# Designing a nanobody against a bacterial molybdopterin-binding protein

Target, a bacterial molybdopterin-binding protein: MMQKLIPLLFLCALVGCASSPSDKGAILIDGDLRHSRQWTAAMIESELASDIRIVNHATRDGAVSLRAIPLSSLVRLAEPRIDDSKKNHALAFAVVVSATDGYSAVFTYDEVVPFRDAPDYVYLAFAEAGGPLPPKYAPARLVLESAKGDARKMYAVDHIRVVDLADSRSAAQP

Starting nanobody, numbered sequentially along its chain: EVQLVESGGGLVQAGGSLRLSCVASGITISNSGLAWYRQPPGNERDWVATIINEYTAYADSVKGRFTVSRDNAKNTLYLQMNSLEPEDTATYYCWDLTKNIWGQGTLVTVSS

Here is the predicted structure of the unmutated complex.
Amino acid sequence: MMQKLIPLLFLCALVGCASSPSDKGAILIDGDLRHSRQWTAAMIESELASDIRIVNHATRDGAVSLRAIPLSSLVRLAEPRIDDSKKNHALAFAVVVSATDGYSAVFTYDEVVPFRDAPDYVYLAFAEAGGPLPPKYAPARLVLESAKGDARKMYAVDHIRVVDLADSRSAAQP
Amino acid sequence: EVQLVESGGGLVQAGGSLRLSCVASGITISNSGLAWYRQPPGNERDWVATIINEYTAYADSVKGRFTVSRDNAKNTLYLQMNSLEPEDTATYYCWDLTKNIWGQGTLVTVSS
């Protein structure tokens, strides 16, 4: 009896690590960009500390304070394959944000990476102010700053895909 | 079952106008990214226009002449094409970015 429980616990550790193509607390960023990467809350805390903001998110039970970064912080580091020699190439880019259950929302590149000094609109919350996100909302919540009526907010975000719509190969890909 | 069905193509003289429709079924287009592409005869499929939420973007070759829009109540995407040129001759396809689903296409022929 006890030896079967011990192997089960040992197997759960091994199987849990081996069964996830991405870390369960990680957010994958990939697509038409130079630097695909998986990001965890710990990596954001250590590498993007200066970008962290406190954002307030309204719920039915009041407000919750979240620790978040601009989504532009991740997208800029990934270096989208924008060809500056082509006029307005960035306008043909889209950003697809997906949750663990496959729900997706689409943003323009300009909504995610604002031009010059425009304020950020799209934030990725990776923790609550007092601790980690509850498991229901992990790995991240998508928070839209000043976006009254915008239905694209979501939780359990684990994937950010940057797509060049002007590249016919990217449009043909699943 | 998810389908996109284009219509409104045909023969038009240079300088004329056409409006293409793309009716969606099995999805709700209001939260999707939608786009028009075109395939000129003997050529690859080229991006024409995109609508995401209220934002629109256009290929340089059609900017100022084409307008993409949608009617969420009819679950329909539109492409208004004005000042048509022979170089606009192509099969026009609508595409849902999030589902990666294409329509069957509608042929537009612009005579000189």

All structures and outcomes below are computed by a structure prediction model rather than measured, and real binding may differ.

## The binder loops around target Val106

Step 1 makes the substitution G33L in CDR1, where the binder's Gly33 only grazes target Val106. Predicted affinity falls relative to the starting design. The variant has no reliable modelled pose, so its new contacts cannot be read. Glycine has no side chain and permits unusual backbone angles, so leucine may either crowd the site or strain the loop.

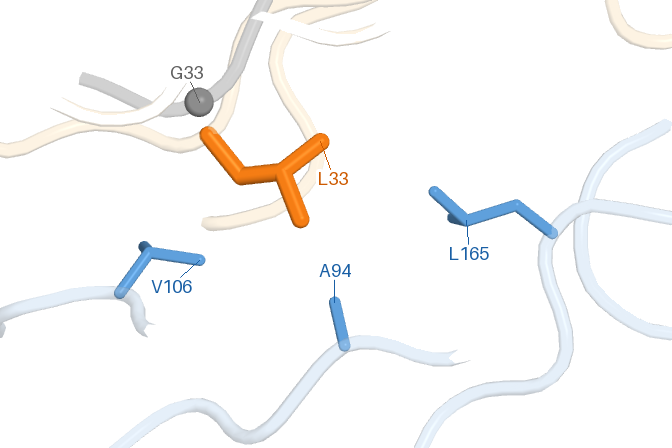
G33L is shown near target Ala94, Val106 and Leu165, with the old side chain in gray, the new one in orange and the target's residues in blue. Dashes in these pictures mark polar contacts in a single prediction; a bond that most other predictions lack is treated as absent in the text.

Step 2 applies G33M + L97Q to the starting design. Besides Gly33, it replaces CDR3 Leu97, which rests against target Val96, Val106 and Leu165. Predicted binding is sharply reduced, and the model cannot place the binder with confidence. Methionine again adds bulk at position 33, while glutamine brings a polar amide to a hydrophobic patch. Either could be responsible.

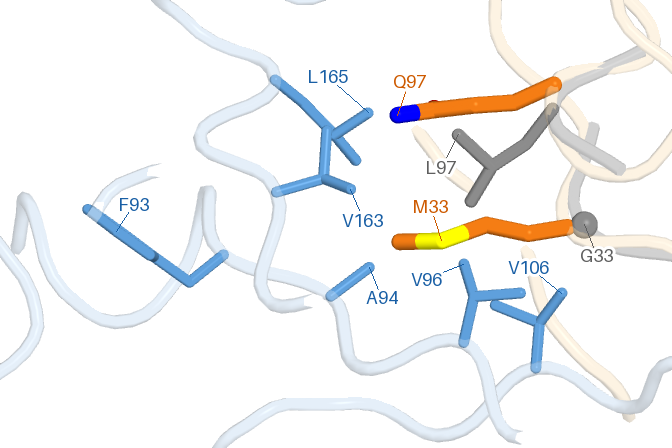
G33M + L97Q is laid onto the earlier design's pose, near target Val96, Val106 and Leu165.

Step 3 moves to CDR2 with I52L + Y55I. The binder's Ile52 lies along the target strand formed by Val106, Phe107 and Thr108, and its Tyr55 also touches Thr108. This variant ranks far lower than the start, with no dependable pose. Leucine has the volume of isoleucine but branches at a different carbon, so it may fit the strand poorly, although the loss of the tyrosine could matter as well.

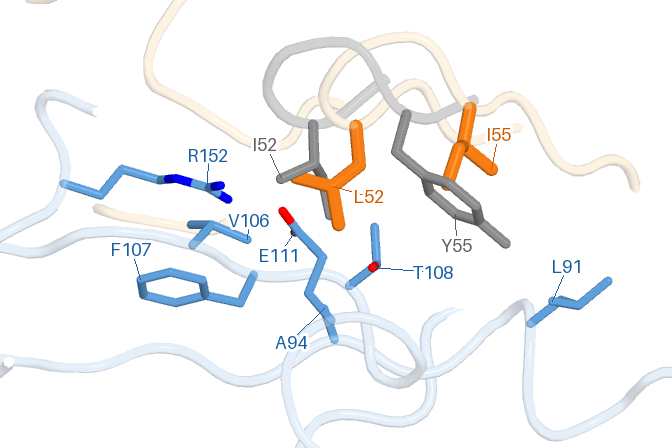
I52L + Y55I is shown with target Val106, Phe107 and Thr108.

Step 4 tries G33L + L97M, changing the two binder residues that flank target Val106 in step 2. The pair is expected to hurt binding, and the pose is again uncertain. Methionine preserves the hydrophobic character of position 97, but G33L lowers the ranking even alone, so this step says little about the methionine itself.

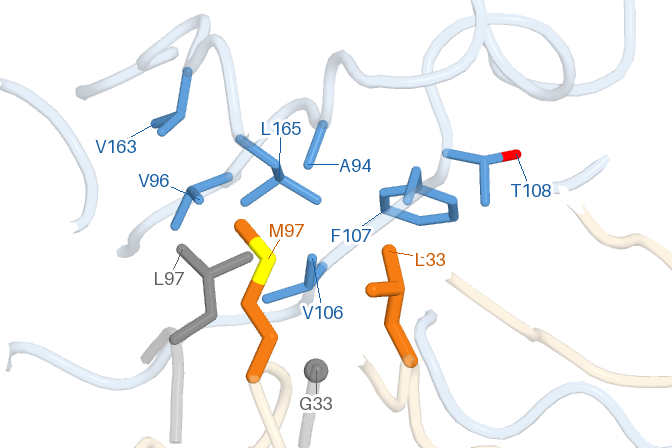
G33L + L97M is shown near target Val96, Val106 and Leu165.

Step 5 combines I52Y + W95L. The binder's Ile52 covers the target strand, while Trp95 in CDR3 leans on target Leu165 and Ala171. Predicted affinity falls steeply, and no convincing pose emerges. One substitution adds a large ring and the other removes one, so crowding and lost packing are both plausible. The starting design remains the running best.

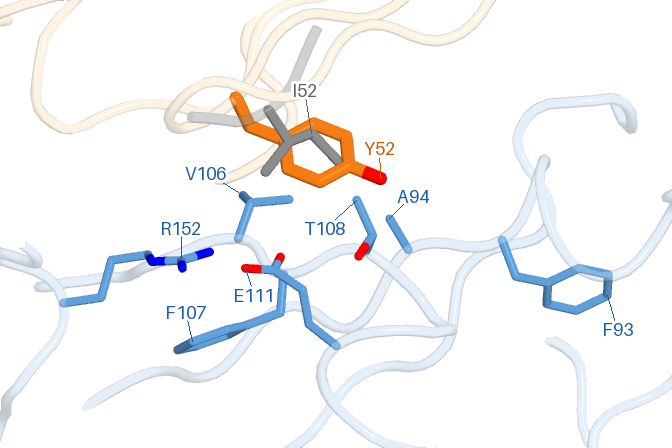
I52Y is shown beside target Val106, Phe107 and Thr108.

## CDR2 around target Thr108

Step 6 makes the single substitution Y55R, replacing the binder tyrosine that packs against target Thr108. Predicted binding is greatly improved, and this variant becomes the running best. Arg55 keeps the Thr108 contact, packs against target Glu111 and forms a salt bridge with target Asp110. Elsewhere, binder Leu97 loses touch with target Val96.

Arginine probably suits this site because it does two jobs. Its aliphatic stem can take over the packing role of the ring, while its positive tip reaches a pair of acidic residues on a target helix.

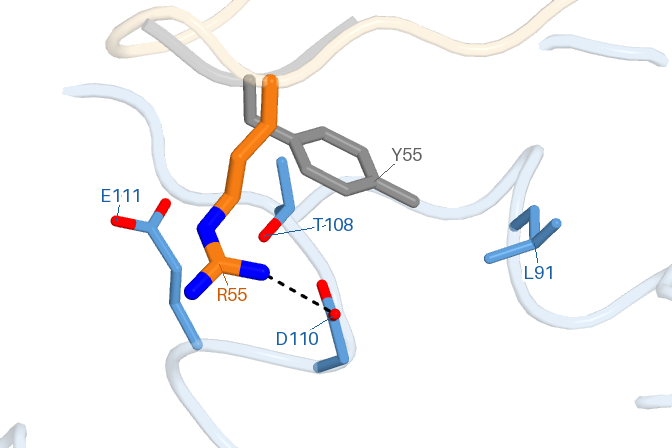
Y55R is shown with target Thr108, Asp110 and Glu111.

Step 7 introduces A57H into this new running best, at a CDR2 alanine that touches target Leu91. Predicted binding is essentially unchanged, and the substitution is not carried forward. His57 retains the Leu91 contact, adds one with target Thr108 and hydrogen bonds to target Asp110. The new bond may only repay the cost of stripping water from the polar groups involved.

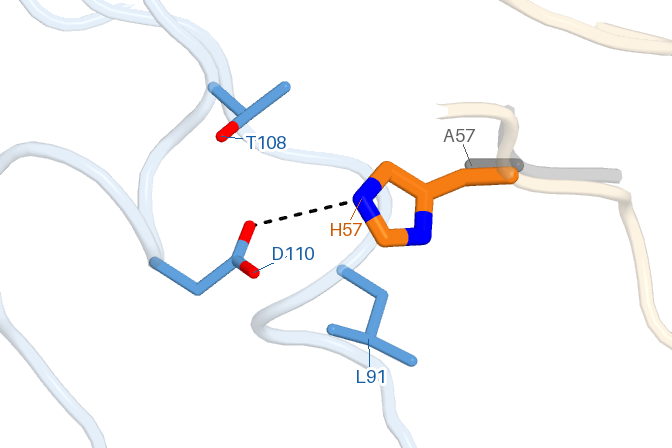
A57H is shown with target Leu91, Thr108 and Asp110.

Step 8 tests I52V, which removes one methylene group from the binder side chain lying over target Val106, Phe107 and Thr108. The variant ranks far lower than the running best. Val52 still touches the same target residues, so the contacts alone do not explain the drop. A likely reading is that isoleucine fills this space closely and valine leaves it loosely packed.

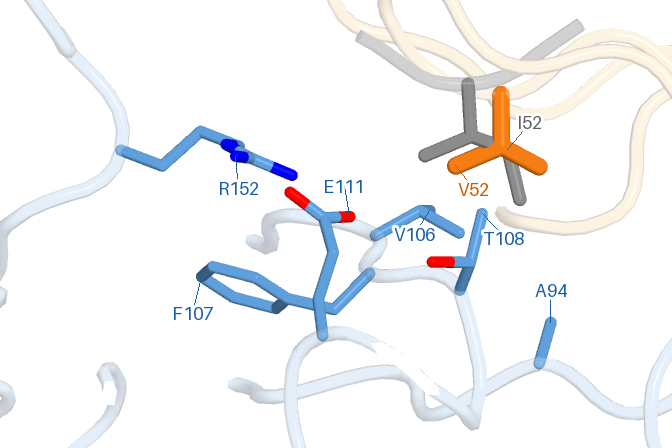
I52V is shown against target Val106, Phe107 and Thr108.

## CDR1, CDR2 and the target loop from Gly149 to Arg152

Step 9 applies T28D + N53R. In the running best, CDR1 Thr28 has no lasting contact with the target, while CDR2 Asn53 hydrogen bonds to target Glu111 and packs against target Arg152. Predicted affinity rises, and both substitutions are carried forward.

Asp28 makes no lasting contact either. Arg53 gives up the Glu111 bond but forms a salt bridge with target Asp150 and a hydrogen bond to the backbone of target Gly149. It packs against both Asp150 and Arg152, which puts it near a like charge. The salt bridge is a tempting explanation, but the two substitutions arrive together and neither can be given the credit.

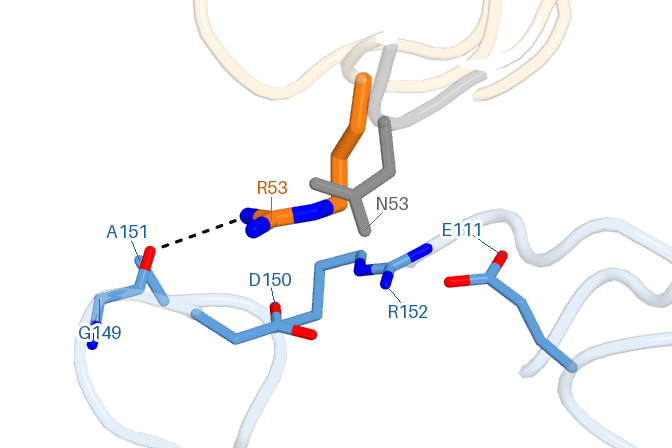
N53R is shown with target Glu111, Gly149, Asp150 and Arg152.

Step 10 tries S32H + R53G. Binder Ser32 makes no consistent target contact, whereas Arg53 engages target Gly149, Asp150 and Arg152. The variant ranks about level with the running best, which is retained. Neither new residue holds a contact with the target, and binder Thr98 loses its packing on target Val106. Unless the histidine compensates in some unseen way, the Arg53 contacts are worth little overall, perhaps because repulsion from Arg152 offsets attraction to Asp150.

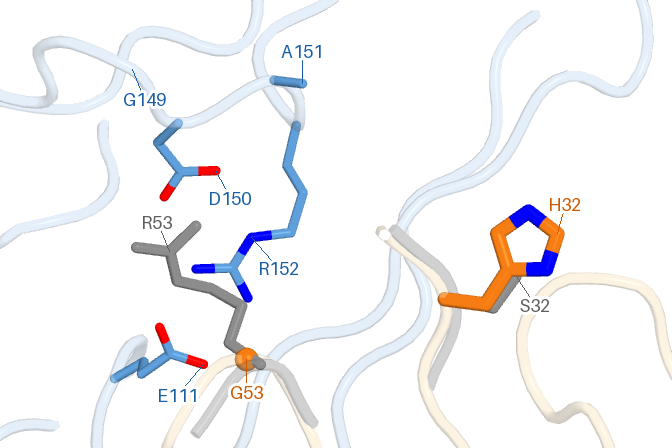
S32H + R53G is shown near target Gly149, Asp150 and Arg152.

Step 11 returns to the binder isoleucine on target Val106, Phe107 and Thr108, this time with I52M. The substitution is expected to hurt binding badly. Met52 keeps Val106 and Thr108 but trades Phe107 for target Ala94, and binder Leu97 picks up target Val163. Binder Arg53 stops packing on target Asp150, while Arg55 loses both the packing and the salt bridge that it makes with target Glu111 in the running best.

These changes suggest that the unbranched side chain shifts how CDR2 sits. Since valine also ranks far lower, position 52 appears to need a particular shape as well as hydrophobicity.

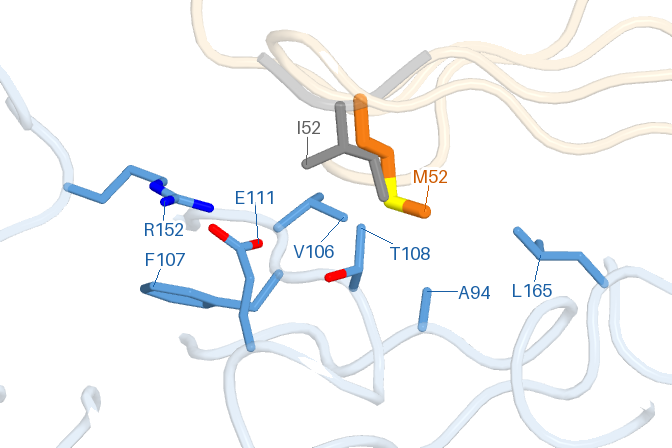
I52M is shown with target Ala94, Val106, Phe107 and Thr108.

Step 12 makes R53Y, exchanging the binder arginine that contacts target Gly149, Asp150 and Arg152. Predicted binding is reduced. Tyr53 still packs on Asp150 and Arg152, without the salt bridge or the backbone hydrogen bond. Glycine also lacks those bonds and is tolerated in step 10, so their loss is an incomplete explanation. The rigid, bulky ring may itself sit awkwardly against this charged loop.

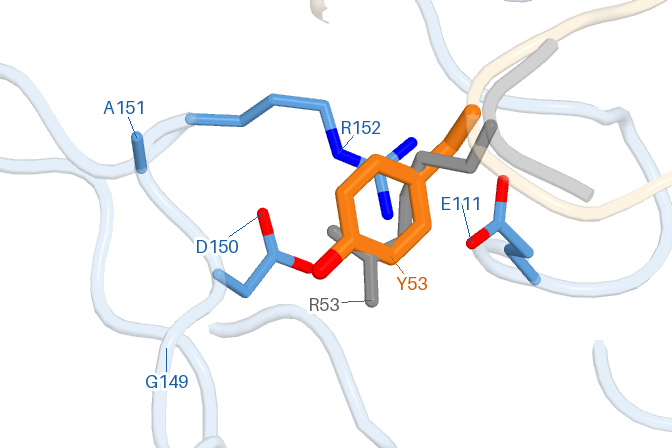
R53Y is shown with target Gly149, Asp150 and Arg152.

## CDR3 and CDR2 along the target strands and loops

Step 13 introduces T98R in CDR3, where the binder's threonine packs against target Ser104 and Val106. Predicted affinity falls. Arg98 keeps the Val106 contact and hydrogen bonds to the backbone of Ser104, but finds no acidic partner. Restraining a long, charged side chain here may cost more than that bond returns.

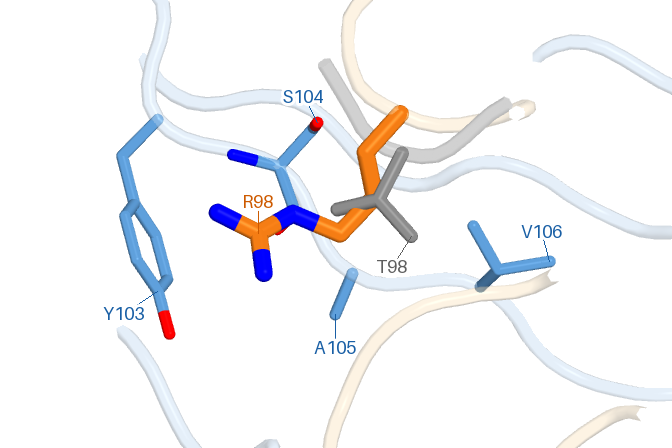
T98R is shown beside target Ser104, Ala105 and Val106.

Step 14 tests L97Y at the binder leucine that now rests on target Val106 and Leu165. The variant ranks lower than the running best. Tyr97 keeps both contacts, adds target Ala94 and Val96, and forms a hydrogen bond involving the backbone with target Arg161. Binder Thr98 also reaches Val96.

In CDR2, however, Arg55 loses its packing and salt bridge with target Glu111, and Ala57 leaves target Leu91. The larger ring seems to gain local contacts by displacing the binder elsewhere, which shows why a substitution must be judged across the whole interface.

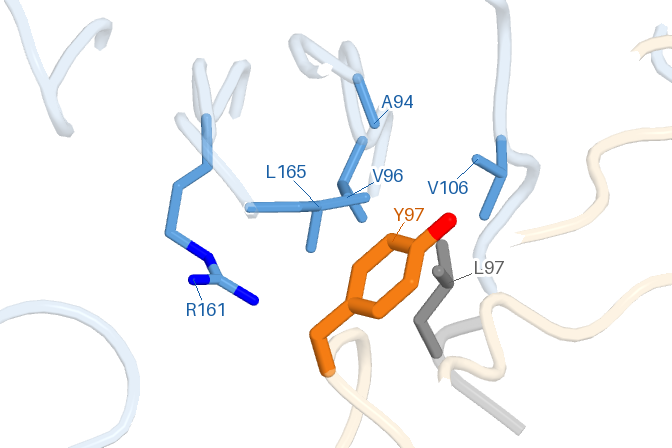
L97Y is shown among target Ala94, Val96, Val106, Arg161 and Leu165.

Step 15 combines N31F + R55H. CDR1 Asn31 just brushes target Ala151, while Arg55 packs on target Thr108 and Glu111 and forms salt bridges with both Asp110 and Glu111. Predicted binding is greatly reduced. Phe31 packs against Ala151, but His55 retains only Thr108. Histidine is shorter than arginine and mostly uncharged at neutral pH. Given step 6, the missing salt bridges are the likely cause, although the phenylalanine may contribute.

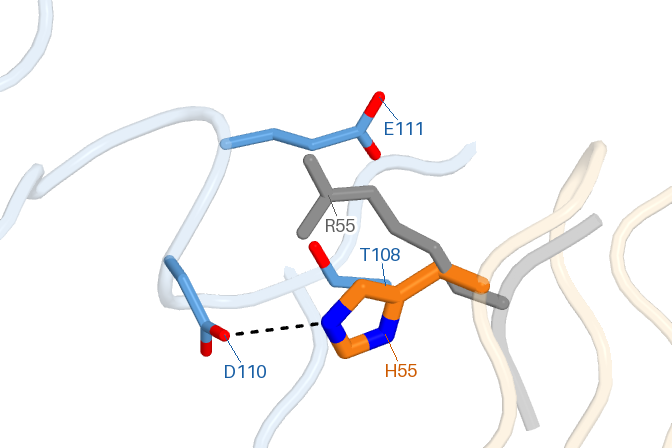
R55H is shown with target Thr108, Asp110 and Glu111.

Step 16 makes R53K, keeping a positive charge on the binder residue that meets target Gly149, Asp150 and Arg152. Predicted affinity holds about steady, and the running best keeps its arginine. Lys53 packs only on Arg152, still close to that like charge, and makes neither the salt bridge nor the hydrogen bond. This supports the inference from step 10 that these bonds add little.

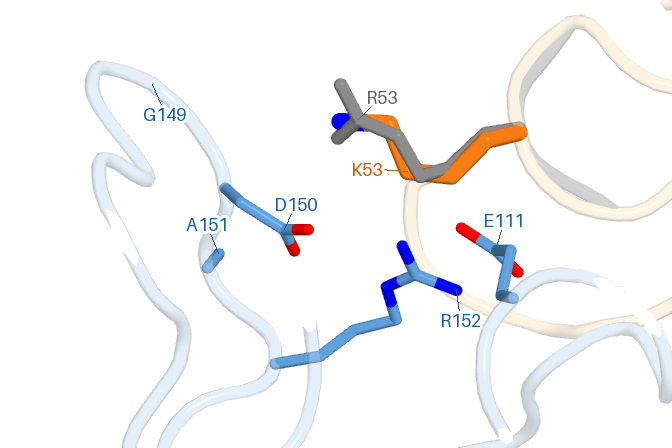
R53K is shown near target Gly149, Asp150 and Arg152.

Step 17 applies N31D + T98N. Binder Asn31 makes glancing contact with target Ala151, and Thr98 lies against target Ser104 and Val106. The pair is expected to help binding, and the variant becomes the running best.

Asp31 touches Ala151 as lightly as before. Asn98 keeps the Val106 contact and forms hydrogen bonds with Ser104 that involve the backbone of each partner. A short, neutral amide may satisfy this strand at less cost than the arginine of step 13. An electrostatic contribution from Asp31 is also possible, and no variant separates the two.

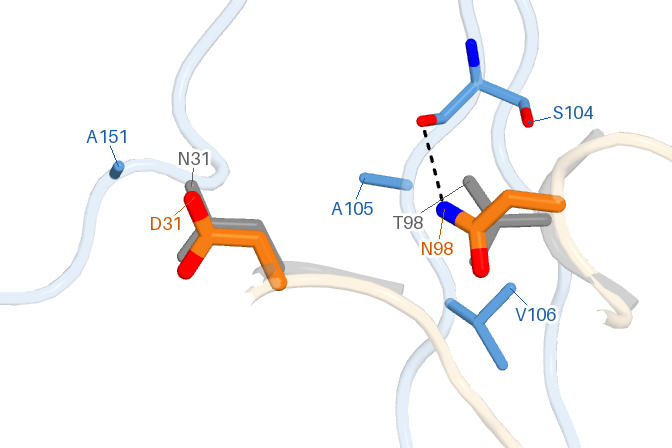
N31D + T98N is shown with target Ser104, Val106 and Ala151.

Step 18 tries L97F + N100Q in CDR3. Binder Leu97 packs on target Val106 and Leu165, and Asn100 on target Pro174. Predicted affinity falls, so neither substitution is kept. Phe97 preserves both contacts and adds a backbone hydrogen bond with target Ser104, while Gln100 leaves Pro174 and only skims target Ser98, Gly102 and Ser104.

Other binder contacts disappear: Ala57 with target Leu91, Trp95 with target Ala171, and Asn98 with target Val106. As in step 14, a ring at position 97 may unseat the binder, though the glutamine could share the blame.

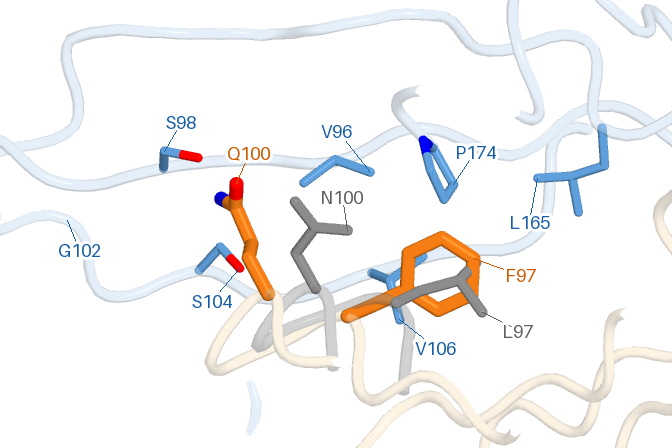
L97F + N100Q is shown with target Ser104, Val106, Leu165 and Pro174.

## The assembled interface

The best design overall is that of step 17, carrying T28D + N31D + N53R + Y55R + T98N. It ranks far higher than the start, and its interface is predicted with confidence.

Final nanobody: EVQLVESGGGLVQAGGSLRLSCVASGIDISDSGLAWYRQPPGNERDWVATIIRERTAYADSVKGRFTVSRDNAKNTLYLQMNSLEPEDTATYYCWDLNKNIWGQGTLVTVSS

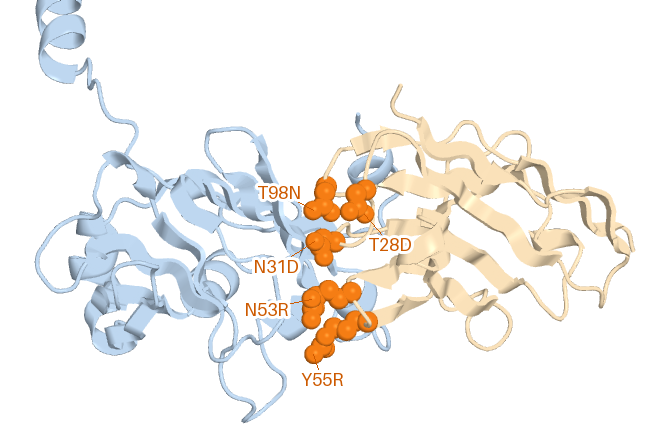
The whole final complex is shown with the target in pale blue, the binder in pale orange and the side chains that differ from the start as orange spheres.

## What this target wants from a binder

The predictions favor a closely fitted hydrophobic center with charged and polar contacts around it. On the binder, position 52 is best as isoleucine, lying along target Val106, Phe107 and Thr108, and position 97 as leucine, spanning target Val106 and Leu165. Binder Tyr37, Trp47, Thr50 and Trp95 together cover target Ala92, Leu165, Ala166 and Ala171, although none is tested alone.

The clearest predicted gain comes from arginine at binder position 55, where a long, positive side chain reaches target Asp110 and Glu111. At position 98, the models favor asparagine against target Ser104, with the caveat that it is tested only alongside Asp31. Position 53 is more permissive, with arginine, lysine and, in a paired substitution, glycine ranking alike.

The predictions argue against bulk at binder position 33, any reshaping of Ile52, aromatic rings at positions 53 and 97, and arginine at position 98. They also give little reward for extra contacts as such, especially when those come with a loss of the charge pairing at Arg55.